# Substitutions in a minibinder against a Rap1a immunity protein domain

The target is a Rap1a immunity protein domain-containing protein from Alphaproteobacteria.

Target sequence: MRKSSLAQIAAITAIAFASSMPTYAASESVKTKEFLTYDYASQEYFIKLTINTATVIATQIRPDMAQCIASWYGDTPAETKKKDAEILATMKRLPETYPSAVLIAILQKHCGKFGK

Starting binder: MDKLDKIAVKILLLMKGKGFPVPEEELHIFKALAKSFGDEIDDDELLKNALEEAEKNGIKIPKKIEEELLKKAEKLRKKYPDMDVEEVLKILE

The two are predicted to dock like this:
């Protein structure tokens, strides 16, 4: 039953947003302060891609971790929008970091270290 | 390291195989994830699953795309600083 839910989460979260990718120069990694200037659709795409990818990896290694990430983030638009806002608020406090590092740290703070 | 780059490319291929519209520029995310999950990742299984998901979803992954992505990841290694998730965890504490 929960196997179907984990696979469903990975499949349901296929992001159909048109990537609002920056110009060619934006192929470089950007700091959180610059990321926060992007439009919301680009921020939402990044957040959902990172969380979905972490969940997919975790299903192969530690299914309890995958369930924790999925339960924390939520599965309705209202739940995920609230979590996106909390993630962005945390990023505002860390402008000189990288948004992927902040997001991965948030997931590990809530669900425990990914490795070990 | 070459190992983390290889795993990151395989993660990208897995997500492409699942139908996520993933630009190649997102390799830095997958490298950070690969580093965070560490040695628990079976990268041969990742590639196997990527190809199975692609076939299931009618997505073609050309054989040489992995080689091209690996070369890009190696070139971009210098552009992606070492992400210190542990330091961010301490700040968030």
């Amino acid at each position: 039953m929960r196997k179907s839910s984990l696979a469903q989460i990975a499949a349901i979260t296929a992001i159909a947003f048109a990537s609002s990718m920056p110009t060619y120069a934006a192929s470089e990694s950007v700091k959180t302060k610059e990321f926060l200037t992007y439009d919301y659709a680009s921020q939402e795409y990044f957040i959902k891609l990172t969380i979905n990818t972490a969940t997919v990896i975790a299903t192969q290694i530690r299914p309890d971790m995958a369930q924790c990430i999925a339960s924390w983030y939520g599965d309705t638009p209202a739940e995920t929008k609230k979590k996106d806002a909390e993630i962005l608020a945390t990023m505002k406090r860390l402008p000189e970091t990288y948004p992927s590092a902040v997001l991965i740290a948030i997931l590990q703070k809530h669900c425990g270290k990914f490795g070990k | 390291m070459d190992k983390l780059d290889k795993i990151a490319v395989k993660i990208l291929l897995l997500m492409k195989g699942k139908g996520f519209p993933v630009p190649e520029e997102e390799l830095h995310i997958f490298k950070a994830l690969a580093k965070s999950f560490g040695d628990e990742i079976d990268d041969d299984e990742l590639l196997k699953n990527a190809l199975e998901e692609a076939e299931k979803n009618g997505i073609k992954i050309p054989k040489k795309i992995e080689e091209e992505l690996l070369k890009k990841a190696e070139k971009l290694r210098k552009k992606y600083p070492d992400m210190d998730v542990e330091e961010v965890l301490k700040i968030l504490e």

Every structure here is computed, and every binding outcome is inferred from those models rather than measured.

## Glu25Arg

The starting binder is our first template, the design to beat. Its Glu25, in helix 2, touches target Ser27. Does Glu25Arg help, hurt or make no difference?

Result: It hurts predicted binding badly. Arg25 meets target Tyr24 and Glu28, while distant binder residues lose contacts, including Leu92 with target Ile106. The pose may shift, but the local contacts do not explain the drop.

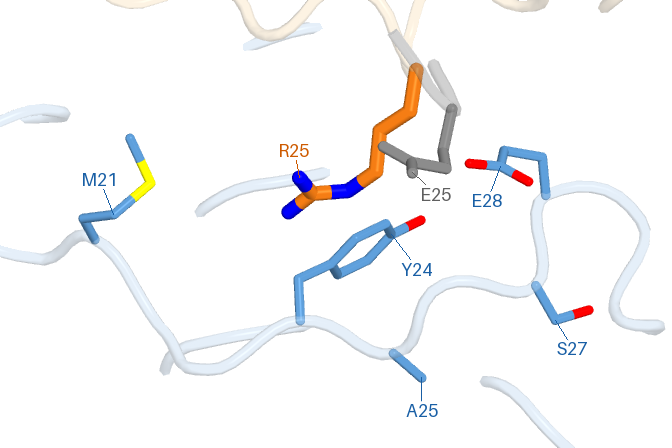
Glu25Arg near target Tyr24, Ser27 and Glu28, with the old side chain gray, the new one orange and target residues blue. These views use one predicted model apiece and draw its polar contacts as dashes; the description keeps to bonds found in a majority of the models.

## Leu33Arg

Leu33, in binder helix 2, nestles among target Thr53, Ala54, Ile57 and Ile104. Does Leu33Arg leave binding unchanged?

Result: No, predicted binding falls steeply, and the binder has no reliable placement. This largely nonpolar pocket probably cannot accommodate a long, charged side chain.

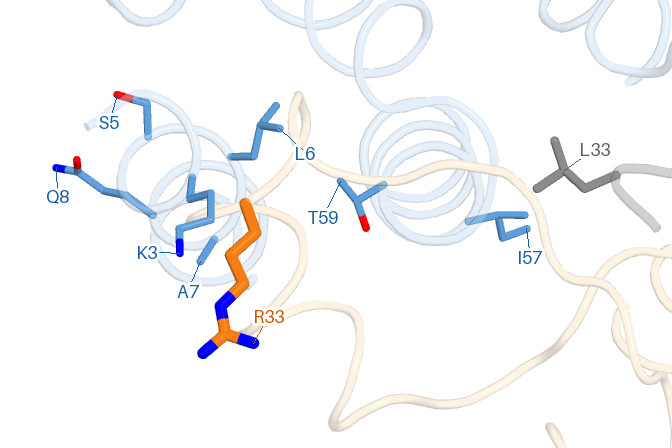
Leu33Arg overlaid on the template's pose, with target residues including Ile57 and Thr59.

## Met15Phe/Val22Phe/Leu89Phe

Binder Met15 (helix 1) touches target Asn52, Thr53 and Val56, loop residue Val22 grazes target Tyr45 and Leu49, and Leu89 (helix 5) meets target Ala105, Gln108 and Lys109. Would three phenylalanines loosen the grip?

Result: Yes, the modelled grip loosens. Phe89 adds target Lys113, but Phe22 finds no stable partner and Phe15 trades target Asn52 and Val56 for Leu49. Binder Pro21 loses its backbone hydrogen bond to target Tyr45, suggesting that added bulk displaces the loop.

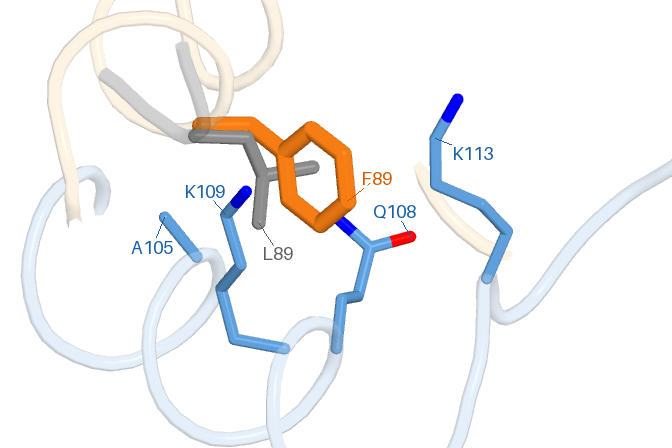
Leu89Phe with target Ala105, Gln108, Lys109 and Lys113.

## Phe20His/Ile29Lys/Ile91Arg

The binder's loop residue Phe20 touches target Thr13 and Asn52, Ile29 (helix 2) sits on target Phe46 and Thr50, and Ile91 (helix 5) on target Leu94. Is this polar trio helpful, harmful or neutral?

Result: Very harmful in the prediction, which yields no trustworthy pose. Placing charges against hydrophobic partners is a likely cause, though no single substitution can be blamed.

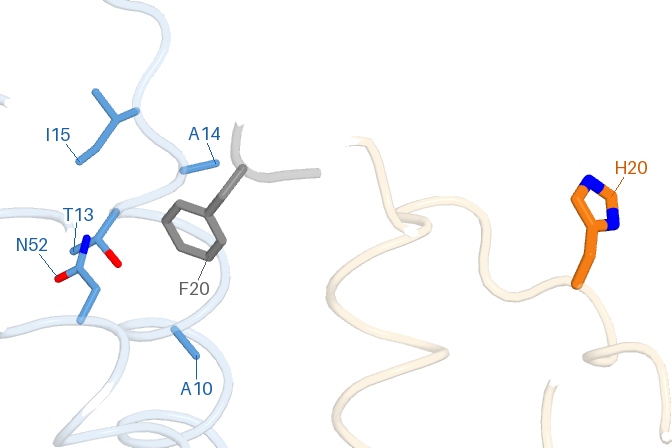
Phe20His overlaid on the template's pose, near target Thr13 and Asn52.

## Phe20Tyr/Glu40Tyr/Ile91Leu

Binder Phe20 and Ile91 change again, now alongside Glu40, a loop residue resting on target Ile61. Does binding stay the same?

Result: No, predicted binding goes down. Tyr20 keeps target Asn52 but not Thr13, Leu91 keeps target Leu94, and Tyr40 moves to target Gly115. Binder Ser36 loses its backbone hydrogen bond to that glycine, which may account for the decline.

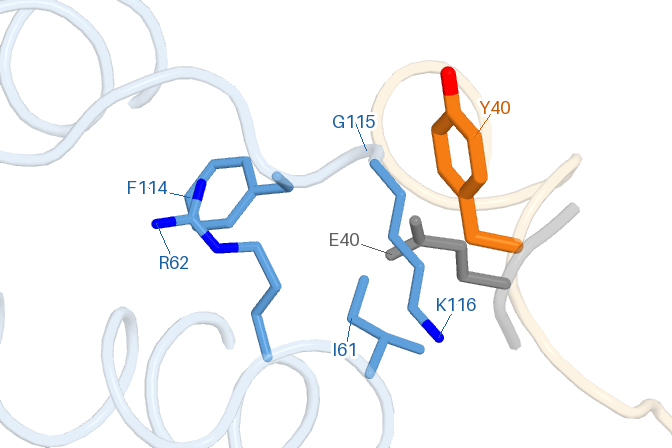
Glu40Tyr with target Ile61, Phe114 and Gly115.

## Ser36Glu/Leu46Val/Pro81Asp

Besides that hydrogen bond, binder Ser36 (helix 2) touches target Phe114. Leu46 (helix 3) brushes target Gln60, and loop residue Pro81 lies against target Tyr98. Would this variant lose grip?

Result: Yes, its predicted grip weakens greatly. Val46 contacts target Gln60, but neither Glu36 nor Asp81 holds a partner. Carboxylates probably suit these aromatic surfaces poorly.

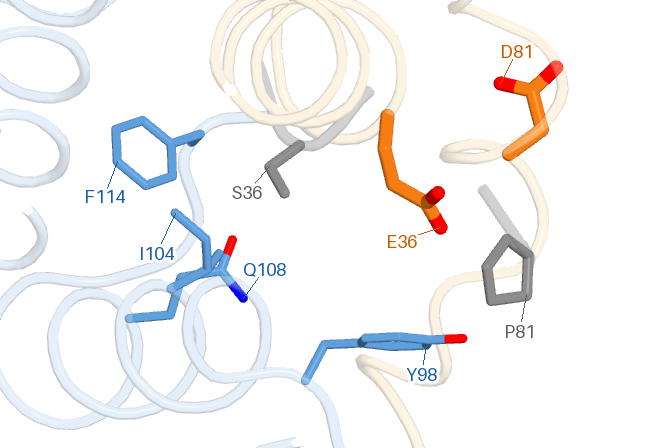
Ser36Glu and Pro81Asp with target Tyr98, Ile104, Gln108 and Phe114.

## Phe20Ile/Glu40Asp

In the binder's loops, Phe20 touches target Thr13 and Asn52, and Glu40 touches target Ile61. How does Phe20Ile/Glu40Asp rate: better, worse or neutral?

Result: About neutral in the model, so the template stays. Ile20 only skims target Asn52, while Asp40 keeps target Ile61 and adds Lys116. Preserving hydrophobicity at one site and negative charge at the other may be enough.

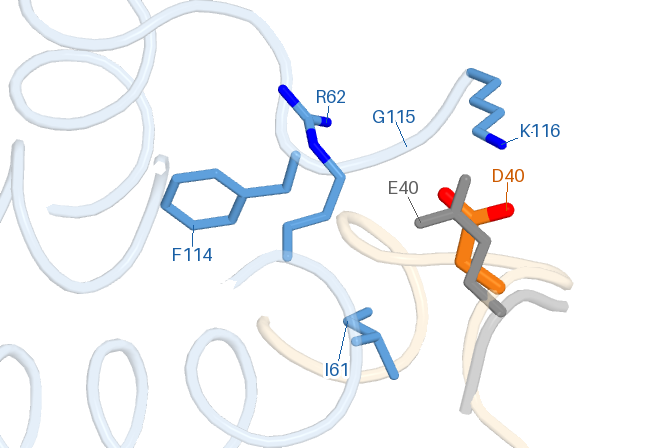
Glu40Asp with target Ile61, Arg62 and Lys116.

## Lys18Glu/Glu40Lys

Binder Lys18 (helix 1) leans on target Val56, and Glu40 on target Ile61. Does reversing both charges leave binding unchanged?

Result: No, computed binding drops sharply, with no dependable pose. Target Arg62 and Lys116 might repel Lys40, although Glu18 could also be responsible.

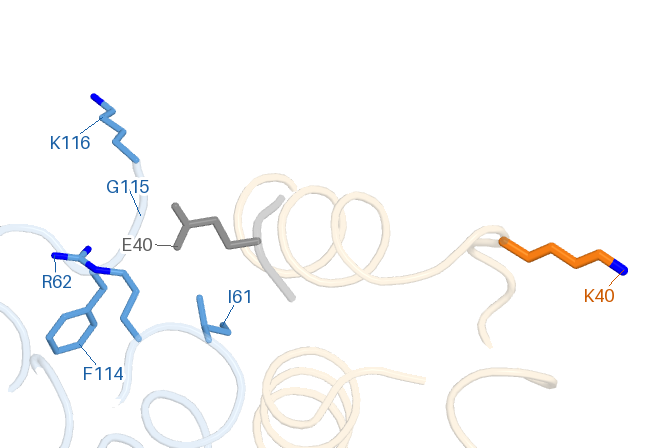
Glu40Lys overlaid on the template's pose, near target Ile61, Arg62 and Lys116.

## Pro23Arg/Glu45Lys/Asn49Ala

Binder loop residue Pro23 touches target Met21 and Tyr45. In binder helix 3, Glu45 has no lasting contact and Asn49 grazes target Gln60. Would these substitutions loosen the grip?

Result: No, the predicted grip tightens, and this becomes the template. Arg23 retains only target Met21, while Lys45 and Ala49 engage no more than their predecessors. The contacts do not explain the gain.

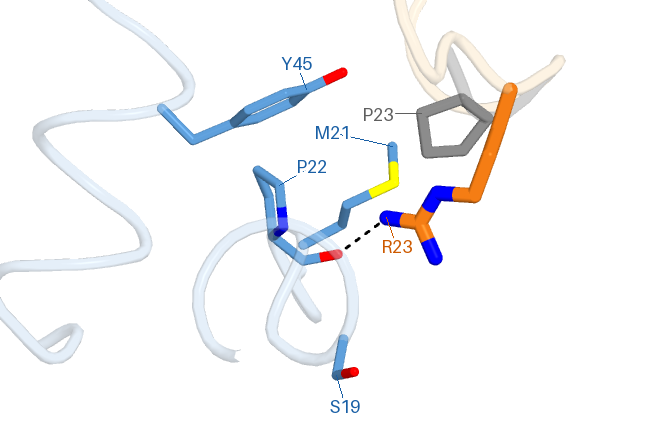
Pro23Arg with target Met21, Pro22 and Tyr45.

## Leu33Lys

Binder Leu33 still fills the pocket of target Thr53, Ala54, Ile57 and Ile104. Does lysine help, hurt or do neither?

Result: It hurts predicted binding severely, and the pose becomes uncertain. As with arginine, the likely cost is stripping water from a charge to bury it.

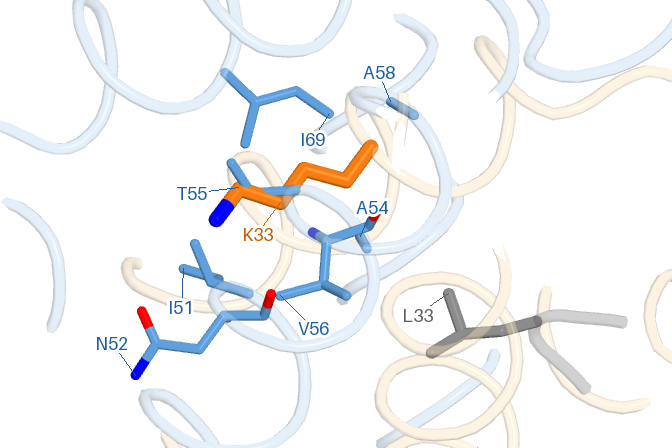
Leu33Lys overlaid on the template's pose, near target Ala54, Val56 and Ala58.

## Lys31Arg

Lys31, in binder helix 2, makes no consistent contact with the target. Is binding unchanged by Lys31Arg?

Result: No, predicted binding goes up, and Arg31 joins the template. It has no consistent target contact either, so the interface offers no explanation.

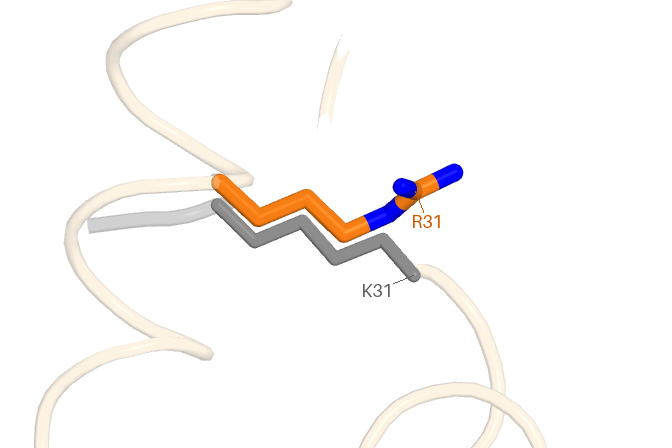
Lys31Arg, with no target residue close enough to draw.

## Glu26Leu/Ala49Leu/Leu92Val

Binder Glu26 (helix 2) hydrogen-bonds to target Tyr45 and touches Leu49. The binder's Ala49 brushes target Gln60, and its Leu92 (helix 5) meets target Ala105, Ile106 and Lys109. Would this variant lose grip?

Result: No, the modelled grip is about the same, and the template stays. Leu26 keeps both neighbors without the hydrogen bond, binder Leu49 settles against target Gln60, and Val92 loses target Ala105. Small gains and losses may cancel.

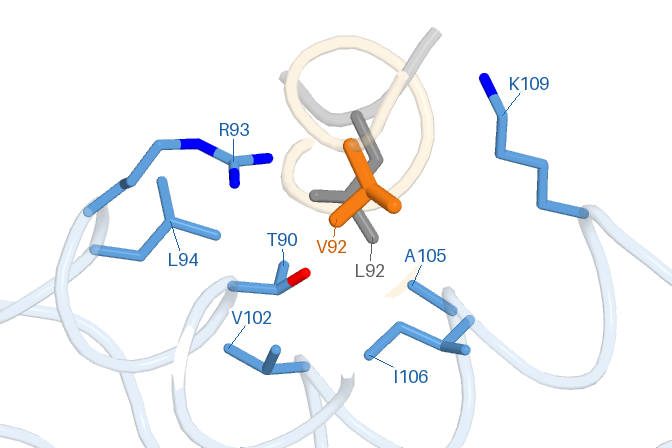
Leu92Val with target Ala105, Ile106 and Lys109.

## Phe20Gln/His28Gly/Pro81Thr

Binder Phe20 rests on target Asn52, His28 (helix 2) skims target Glu28 and Ser100, and Pro81 meets target Tyr98. Are these substitutions helpful, harmful or neutral?

Result: Strongly harmful to predicted binding. Gln20 and Gly28 have no stable partners, and Thr81 hardly reaches target Tyr98. Lost packing may be compounded by glycine, which tends to destabilize helices.

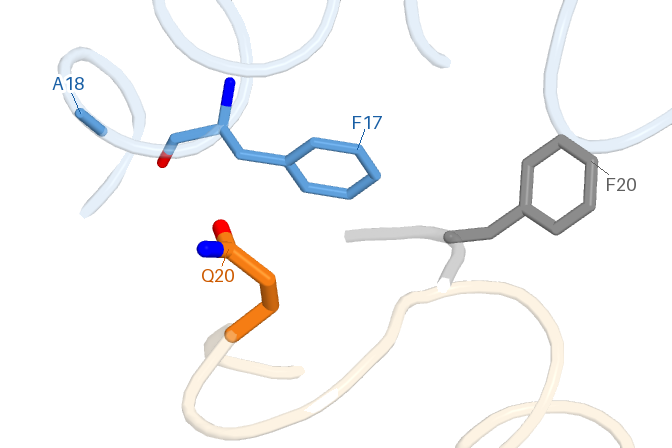
Phe20Gln near target Phe17 and Ala18, with the template overlaid on the new pose.

## Phe37Ser

Phe37, in binder helix 2, spans target Ile57, Ala58, Ile61 and Phe114. Does Phe37Ser leave binding as it is?

Result: No, predicted binding decreases. Ser37 makes only glancing contacts, and binder Ser36 loses target Phe114. Serine is probably too small and polar to cover this hydrophobic patch.

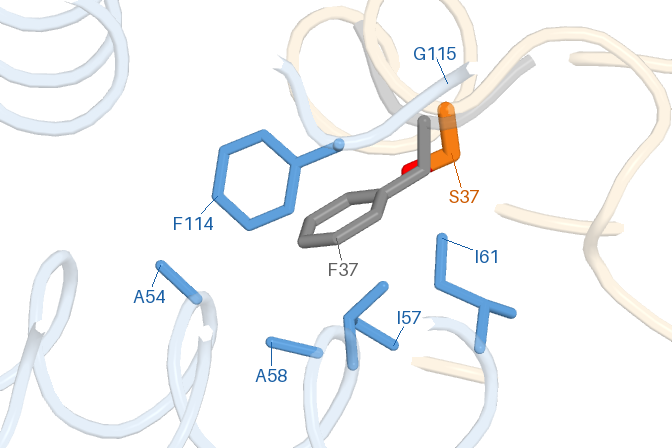
Phe37Ser with target Ile57, Ala58, Ile61 and Phe114.

## Phe37Ile

This substitution replaces the same binder ring with a branched, nonpolar side chain. Would Phe37Ile loosen the grip?

Result: Yes, the predicted grip loosens greatly, even more than with serine. Ile37 keeps target Ile57 and Ile61 but misses Ala58 and Phe114, and binder Leu33 and Ile41 both lose target Ile57. Hydrophobicity alone seems insufficient, and branching near the backbone may disturb neighboring packing.

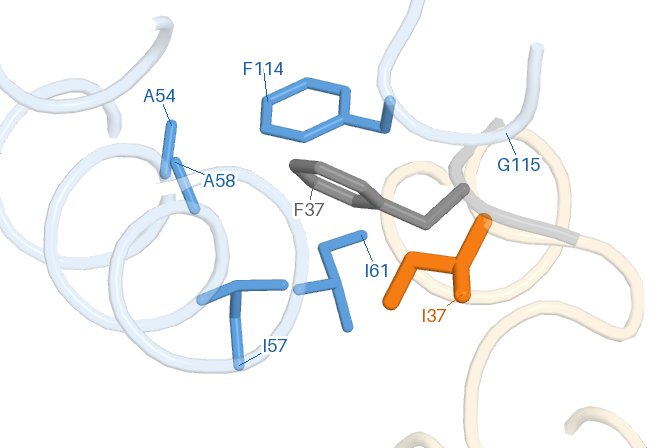
Phe37Ile with target Ile57, Ala58, Ile61 and Phe114.

## Arg23Tyr/Glu25Asn/Val88Ile

Binder Arg23 now grazes target Met21, Pro22 and Ala25, and binder Glu25 touches that alanine too. Val88 (helix 5) sits among target Thr97, Ala101, Val102 and Ala105. Is this variant better, worse or neutral?

Result: Roughly neutral by prediction, so it is not carried forward. Tyr23 reaches target Tyr45, Asn25 brushes target Ser27 and Glu28, and Ile88 keeps valine's partners. That site apparently has room for a slightly larger side chain.

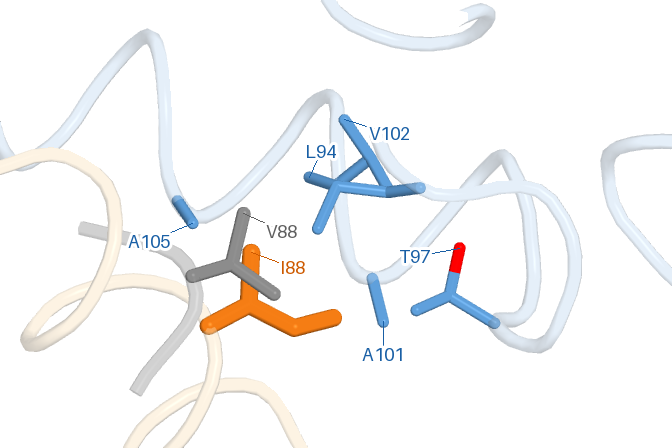
Val88Ile with target Thr97, Ala101, Val102 and Ala105.

## Gly17Ala/Glu26Ser

Gly17, in binder helix 1, has no regular target contact, while Glu26 engages target Tyr45 and Leu49. Does this pair leave binding unchanged?

Result: No, computed binding rises, and both substitutions enter the template. Ala17 stays off the target and Ser26 touches it only lightly, but binder Arg23 gains a salt bridge to target Glu28. Removing a negative charge may let that glutamate approach, and alanine may steady helix 1, though neither effect is isolated.

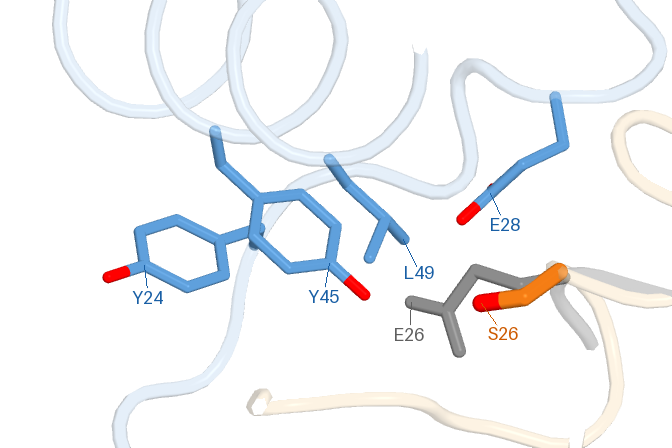
Glu26Ser with target Tyr24, Glu28, Tyr45 and Leu49.

## Leu46Tyr

Leu46, in binder helix 3, only just reaches target Gln60. Would a tyrosine here cost grip?

Result: Yes, the modelled grip slackens. Tyr46 makes fuller contact with target Gln60, but binder His28 loses a hydrogen bond to the backbone of target Glu28. That distant loss may outweigh the local gain.

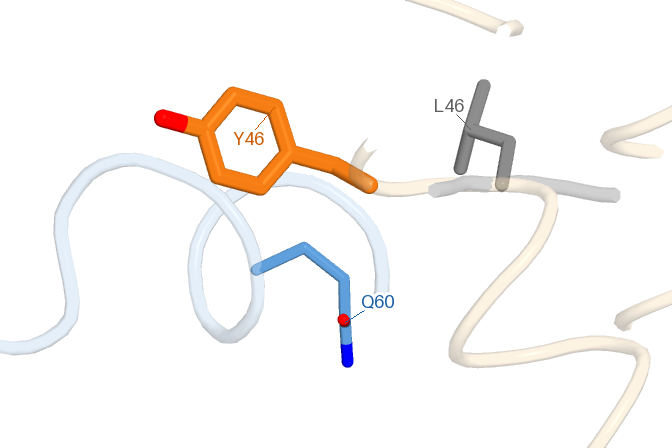
Leu46Tyr beside target Gln60, with the template overlaid on the new pose.

## Phe30Ile

Phe30, in binder helix 2, lies across target Leu49 and Thr53. Does Phe30Ile help, hurt or change nothing?

Result: It hurts predicted binding greatly. Ile30 keeps only target Thr53, and the losses elsewhere include binder Leu33's contact with target Ile57. The ring's reach probably helps seat the whole helix.

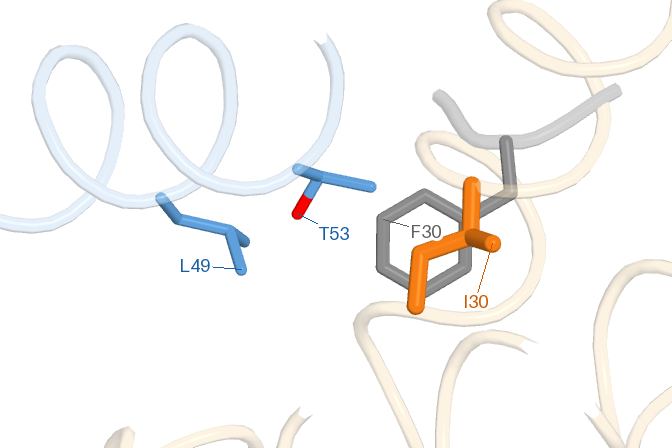
Phe30Ile with target Leu49 and Thr53.

## The best design and what the target wants

The best design carries Gly17Ala/Pro23Arg/Glu26Ser/Lys31Arg/Glu45Lys/Asn49Ala. It is predicted to bind far better than the start, with a confidently modelled interface.

Final binder: MDKLDKIAVKILLLMKAKGFPVREESLHIFRALAKSFGDEIDDDKLLKAALEEAEKNGIKIPKKIEEELLKKAEKLRKKYPDMDVEEVLKILE

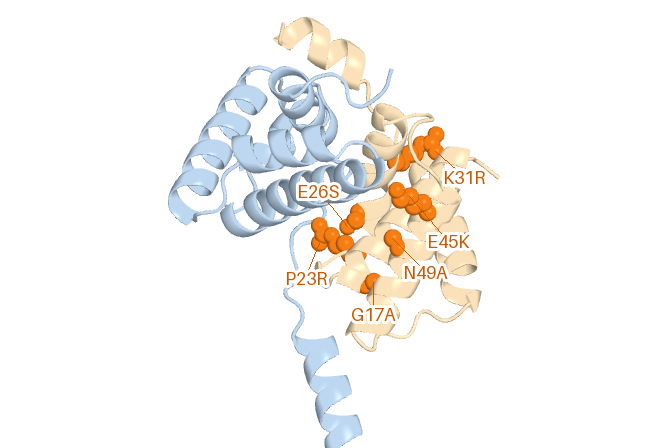
The final complex, with the target pale blue, the binder pale orange and substituted side chains as orange spheres.

The predictions favor a well-fitted hydrophobic face on binder helix 2. That means Phe30 over target Leu49 and Thr53, Leu33 between target Ala54, Ile57 and Ile104, and Phe37 against target Ile57, Ile61 and Phe114. Positive charge at 33 and isoleucine in place of either ring are especially costly.

Binder helix 5 supplies a second nonpolar patch through Val85, Val88, Leu89, Ile91 and Leu92, around target Leu94, Ala101 and Ala105. Combined variants suggest that positions 88 and 92 tolerate conservative swaps. They also tentatively support keeping binder Ile29, Ser36 and Pro81, a hydrophobic residue at 20 and an acid at 40, which ends up paired with target Arg62.

Around this core, the models favor binder Arg31 and, within their combinations, Arg23 and a small Ser26 near target Glu28. They disfavor arginine at binder position 25, tyrosine at 46 and, more broadly, new charges against the target's hydrophobic surfaces.